Q: How does a small protein grip a surface that mixes aromatic and aliphatic side chains with charges and exposed backbone? That is the problem this site on a YodL-like protein from Falsibacillus pallidus poses for a 73-residue minibinder.

The target is: MALMEKLKIRRALEKEMDLTLFQTPEYGQEKGYSQVYRTIISSRSHEEALNYLFKKFSVPDLMPKEFEGRFMGTGDIVLIDEYRGGQHYFQLKSGGWKKINRVHLR

The starting binder is: QANPYDYQVLDFFDVKGHNVAIFSRASEDDPDKGTLYVNVNGEVYRLPYKSKKEMEELAEKVAKALKAYLASQ

Backbone model:
Amino acid sequence: MALMEKLKIRRALEKEMDLTLFQTPEYGQEKGYSQVYRTIISSRSHEEALNYLFKKFSVPDLMPKEFEGRFMGTGDIVLIDEYRGGQHYFQLKSGGWKKINRVHLR
Amino acid sequence: QANPYDYQVLDFFDVKGHNVAIFSRASEDDPDKGTLYVNVNGEVYRLPYKSKKEMEELAEKVAKALKAYLASQ
């Protein structure tokens, strides 16, 4: 398969995903989440989208200059909204992301 | 402008409330060379590496050392 044809297939598999990052004001809190960042990206999977945000908020050179929240850490929650594909909530745990129910977003 | 897709996540863990994230970014000139980024509670340390083998060894050694150190605090 030619390189250009592979690139067209890869783009066809991408989905628009509306990503929302929630943080508590201080690390370690279990409630008091608020939205601190929102963006729309094209991604092929939830894993790719979650890694995108994780890098963005864990590498200083990638953090938005106007961002006033803290580095991403355990307990932070991401909503992935795929429109017709539904809403999917993930919480950062040691070792990776865990899919959770919306009820954890307190 | 830095691009999230230039970075590879190698490890992430929490020890007693201390978050540690480890990434690599390959050099544009040589894909086997690059920089290891270690973020400890928002303090970032940069460690150069000259090969993929060295990258993997450094990441493992740093993770082990930080886990032991932070657990002892």
């Amino acid at each position: 398969m030619a390189l250009m044809e592979k690139l067209k297939i890869r783009r066809a598999l991408e989905k628009e995903m509306d990503l929302t990052l929630f943080q508590t004001p201080e690390y370690g809190q279990e409630k008091g989440y608020s939205q601190v960042y929102r963006t729309i990206i094209s991604s092929r999977s939830h894993e790719e989208a979650l890694n995108y945000l994780f890098k963005k908020f864990s590498v200083p050179d990638l953090m938005p200059k106007e961002f006033e929240g803290r580095f991403m850490g355990t307990g932070d929650i991401v909503l992935i909204d795929e429109y017709r594909g539904g809403q999917h909530y993930f919480q950062l745990k040691s070792g990776g992301w865990k899919k959770i129910n919306r009820v954890h977003l307190r | 402008q830095a691009n999230p897709y230039d970075y590879q996540v190698l490890d992430f863990f929490d020890v007693k409330g201390h978050n540690v994230a480890i990434f690599s970014r390959a050099s544009e000139d040589d894909p086997d060379k690059g920089t290891l980024y270690v973020n400890v509670n928002g303090e970032v340390y940069r460690l150069p590496y000259k090969s993929k083998k060295e990258m993997e060894e450094l990441a493992e050694k740093v993770a082990k050392a930080l886990k032991a150190y932070l657990a002892s605090q």

A: It has to cover the greasy parts without leaving polar groups stranded. All structures and outcomes here come from computation, not experiment.

Q: The binder's Asp14, on strand 1, hydrogen-bonds to target Tyr27 and, through its backbone, to Ser94. What does Asp14→Met do?

A: The candidate is inferior to the start by the score and has no reliable pose. Methionine probably cannot replace the polar link to Tyr27.

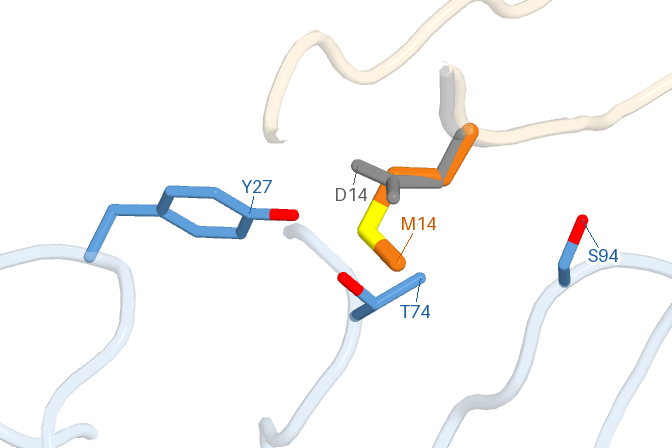
Asp14→Met overlaid on the starting pose, old side chain gray and new orange, with target Tyr27, Thr74 and Ser94 blue. Each close-up shows one of several predicted models, with close polar atoms joined by dashes; a bond that most other predictions lack is treated as absent in the text.

Q: Nearby, Phe12 rests against target Phe54, Thr74, Leu92 and Ser94, sharing a backbone hydrogen bond with Gly95. What about Phe12→Leu?

A: By the score, it is inferior. Its placement is uncertain, but leucine may be too small to span that patch.

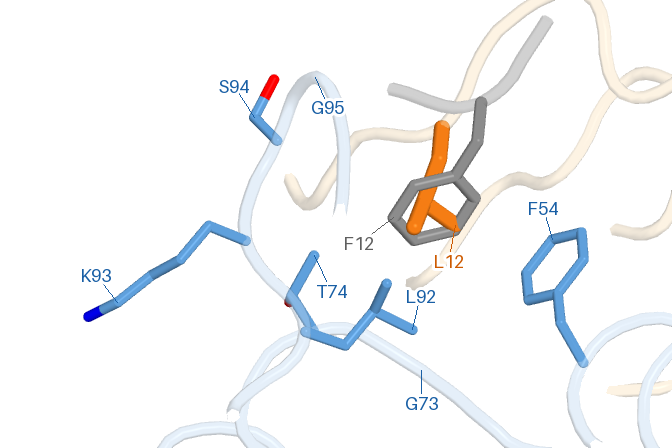
Phe12→Leu with target Phe54, Thr74 and Leu92.

Q: And Phe12→Met, facing the same patch?

A: That is inferior too, with no dependable pose. A flexible chain may substitute poorly for a flat ring.

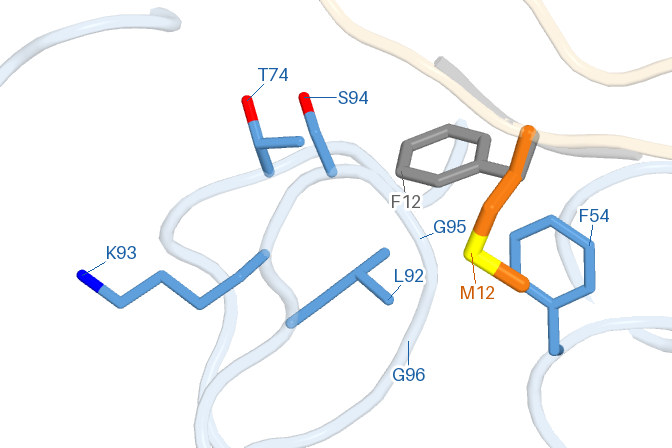
Phe12→Met beside target Phe54, Thr74 and Leu92.

Q: On strand 3, Asn39 hydrogen-bonds to the backbone of target Ser58. How does Asn39→Thr fare?

A: It scores as inferior and cannot be placed confidently. Threonine is shorter and perhaps cannot reach that backbone.

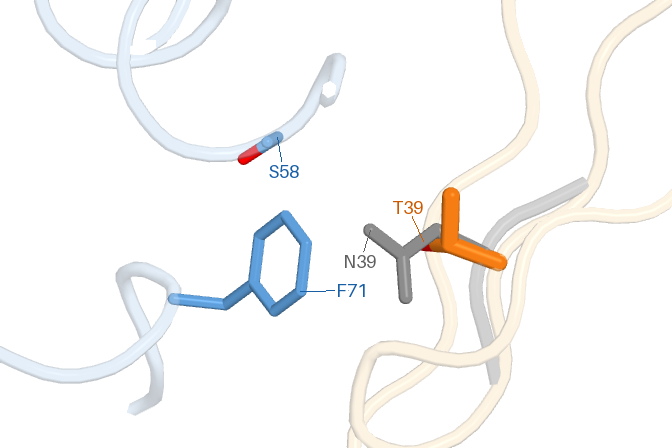
Asn39→Thr overlaid near target Ser58 and Phe71.

Q: In the binder's loops, Pro4 contacts target Tyr52, Lys55 and Leu62, with a backbone hydrogen bond to Lys55, while Gly17 grazes target Tyr27. What of Pro4→Lys + Gly17→Ser?

A: The pair is inferior by the score. No clear pose emerges, and either swap could be responsible.

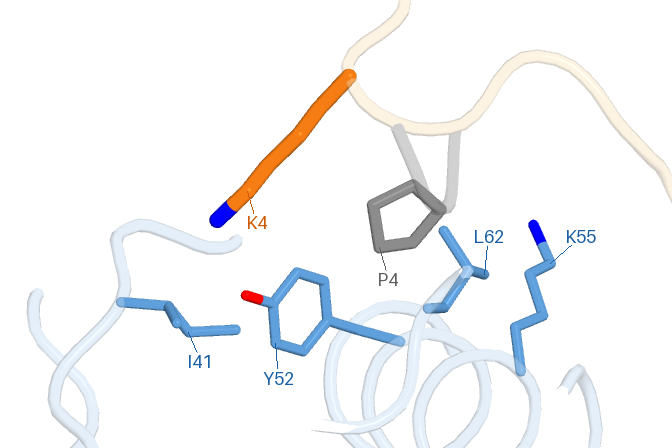
Pro4→Lys overlaid near target Tyr52, Lys55 and Leu62.

Q: Phe23, on strand 2, lies against target Phe54, Lys55, Ser58 and Val59. What happens with Phe23→Ser?

A: The result is inferior, so the start remains the running best. The pose is unresolved, though small, polar serine presumably leaves nonpolar surface uncovered.

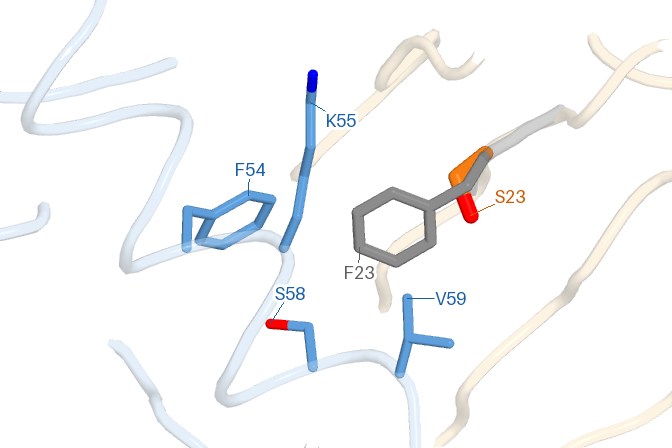
Phe23→Ser overlaid near target Phe54, Lys55, Ser58 and Val59.

Q: Back where Pro4 meets target Tyr52, Lys55 and Leu62, what about Pro4→Val?

A: It is superior by the score and becomes the running best. Valine keeps those neighbors but loses the backbone hydrogen bond. Its branched shape may fit better, though the contacts alone do not explain the gain.

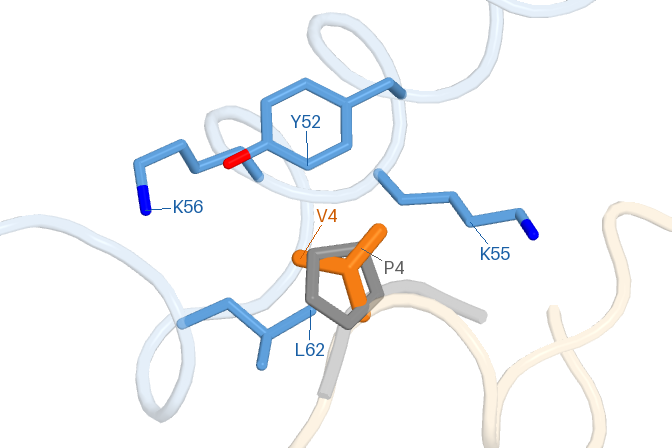
Pro4→Val with target Tyr52, Lys55 and Leu62.

Q: Val9, on strand 1, touches target Phe54 and Lys55. How does Val9→Ile compare?

A: This candidate is superior, and Ile9 is carried forward with Val4. Isoleucine keeps those contacts and also reaches target Asn51, so its extra carbon likely fills space along the target's helix.

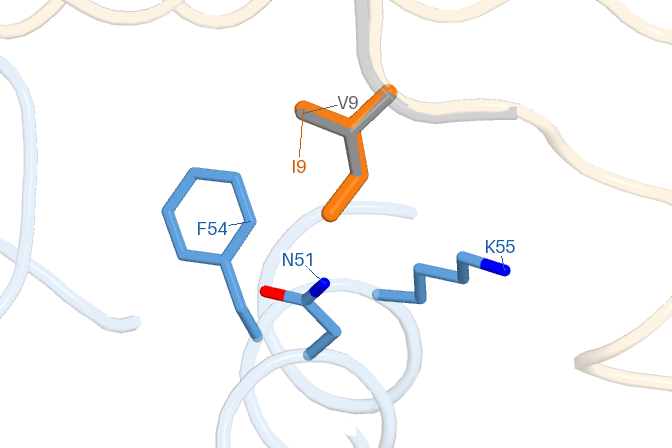
Val9→Ile with target Asn51, Phe54 and Lys55.

Q: Loop residue Ala2 now touches target Asp61, and Ala21 on strand 2 touches target Phe54. What does Ala2→Glu + Ala21→Leu give?

A: A candidate far inferior by the score, without a trustworthy pose. Glutamate might repel Asp61, or leucine might crowd Phe54; their effects cannot be separated.

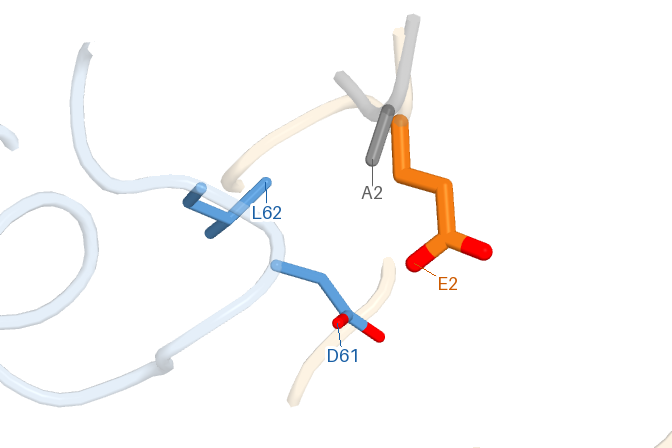
Ala2→Glu with target Asp61 and Leu62.

Q: And Ala2→Ser alone, beside the same Asp61?

A: It comes out inferior. Serine only brushes target Asp61 and Leu62, suggesting that alanine's plain methyl sits more snugly.

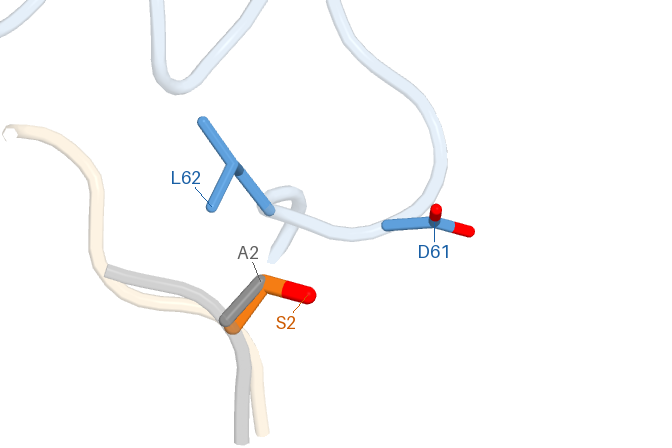
Ala2→Ser with target Asp61 and Leu62.

Q: In the running best, Phe12 contacts target Phe54, Thr74 and Leu92. How does Phe12→Met fare in this setting?

A: The score marks it far inferior. Again there is no settled pose, which fits a preference for the aromatic ring.

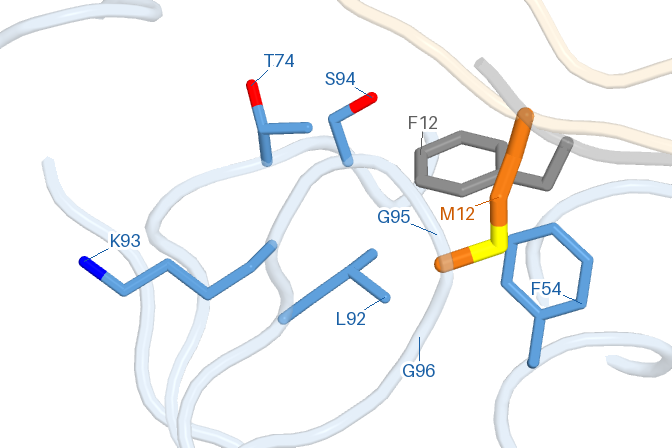
Phe12→Met among target Phe54, Thr74 and Leu92.

Q: Glu57, on the binder's helix, has no lasting contact with the target. What about Glu57→Arg?

A: It is about level by the score and is not kept. Arginine finds no steady partner either, which probably explains why reversing the charge matters so little.

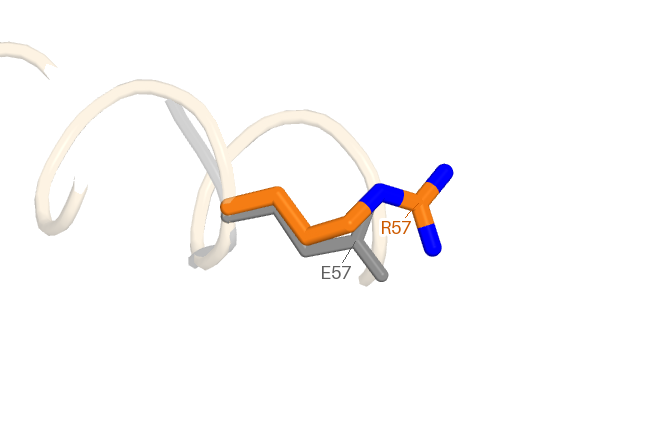
Glu57→Arg, with no target residue close enough to draw.

Q: Val4 sits against target Tyr52, Lys55 and Leu62, whereas Ser24 on strand 2 has no steady target partner. What of Val4→Pro + Ser24→Ala?

A: Together they are inferior. Proline keeps those neighbors and regains its backbone hydrogen bond to Lys55, while Ala24 stays uninvolved. This agrees with the earlier preference for valine, although Ala24 could contribute.

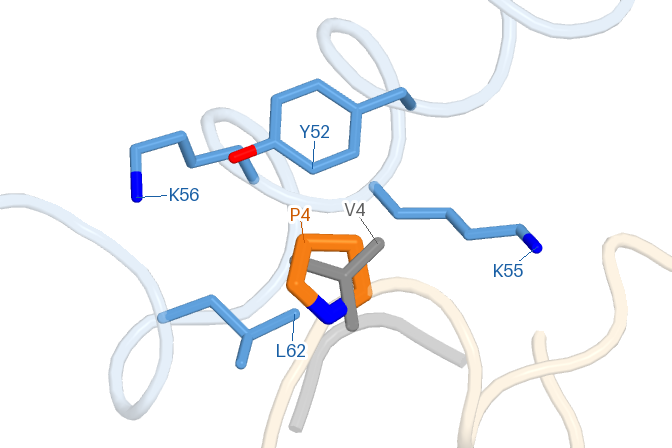
Val4→Pro with target Tyr52, Lys55 and Leu62.

Q: Asp14 now touches target Thr74 and keeps its backbone bond to Ser94; Ala21 still meets target Phe54. What does Asp14→His + Ala21→Met do?

A: It is far inferior by the score, and its placement is doubtful. Both candidates that enlarge Ala21 fare badly, hinting at crowding, but each carries another swap.

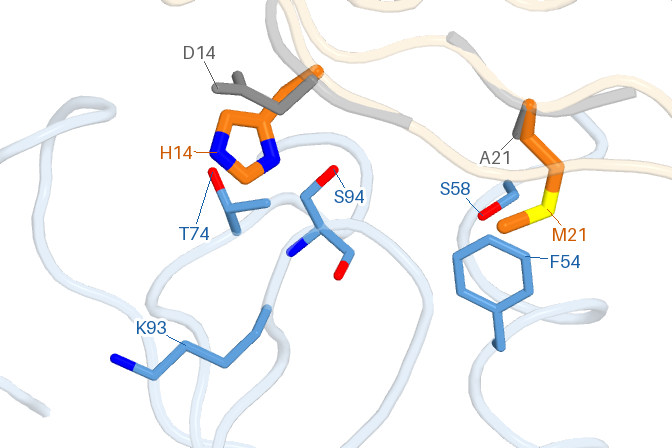
Asp14→His + Ala21→Met overlaid near target Phe54, Thr74 and Ser94.

Q: Phe23 still covers target Phe54, Lys55, Ser58 and Val59, and Glu43 on strand 4 makes no stable target contact. How about Phe23→Leu + Glu43→Lys?

A: By the score this is far superior, and both swaps join the running best. Leu23 touches only Lys55 and Val59, and Lys43 has no steady target contact. Elsewhere, binder Tyr7 and Tyr37 gain hydrogen bonds to target Asp61, and Tyr37 settles against Val59. The smaller leucine may let the sheet seat differently, or lysine may improve the charge balance; neither swap is isolated.

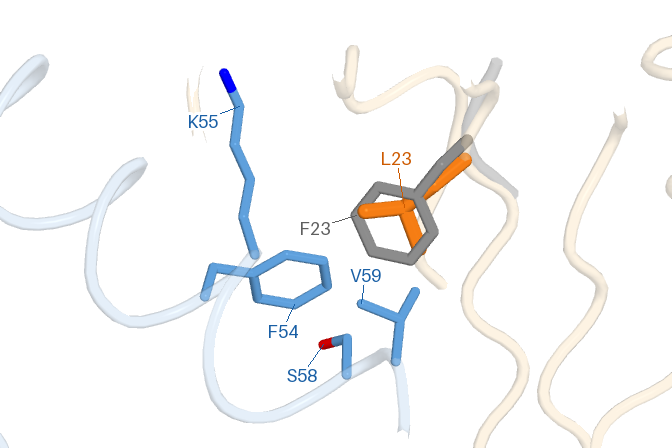
Phe23→Leu with target Phe54, Lys55, Ser58 and Val59.

Q: With Leu23 against target Lys55 and Val59, what does Leu23→His do?

A: That candidate is far inferior. Histidine keeps those contacts and adds target Phe54 and Ser58, while binder Phe12 gains target Gly96. However, Phe12 loses target Thr74 and its backbone bond with Gly95, and binder Ala2 loses target Asp61. A polar ring probably suits this spot poorly and shifts the binder.

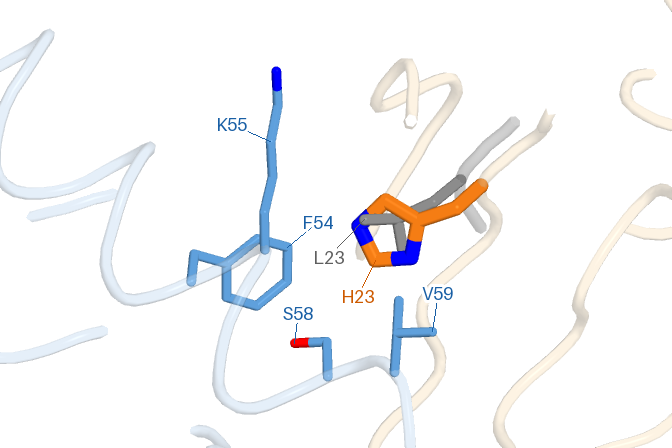
Leu23→His with target Phe54, Lys55, Ser58 and Val59.

Q: Which design is best overall?

A: The one carrying Pro4→Val + Val9→Ile + Phe23→Leu + Glu43→Lys. It is far superior to the start by the score, with a confidently predicted interface.

Its sequence is: QANVYDYQILDFFDVKGHNVAILSRASEDDPDKGTLYVNVNGKVYRLPYKSKKEMEELAEKVAKALKAYLASQ

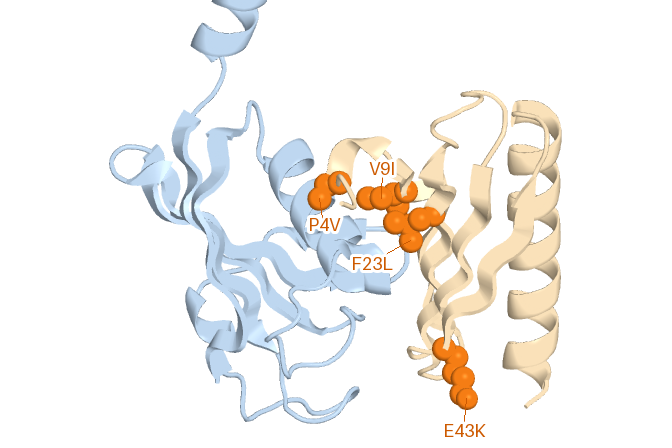
The final complex, target pale blue and binder pale orange, with side chains that differ from the start as orange spheres.

Q: So what does this target want from a binder?

A: The predictions favor branched nonpolar side chains along the target's helical surface: binder Val4 against Tyr52, Lys55 and Leu62, Ile9 against Asn51, Phe54 and Lys55, and Leu23 against Lys55 and Val59. They also favor aromatic Phe12 over target Phe54, Thr74 and Leu92, and a small alanine at binder position 2 and possibly 21.

Polar groups surround that core. Binder Asp14, Asn19 and Asn39 hydrogen-bond to target Ser94, Thr74 and Ser58 respectively, Asp14 through its backbone. Target Asp61 takes hydrogen bonds from binder Tyr7 and Tyr37 and salt bridges from Arg25 and Arg46, though no swap probes those residues.

On the binder, the predictions argue against polar residues at 23, leucine or methionine at 12, methionine at 14, threonine at 39 and, less certainly, bulk at 21.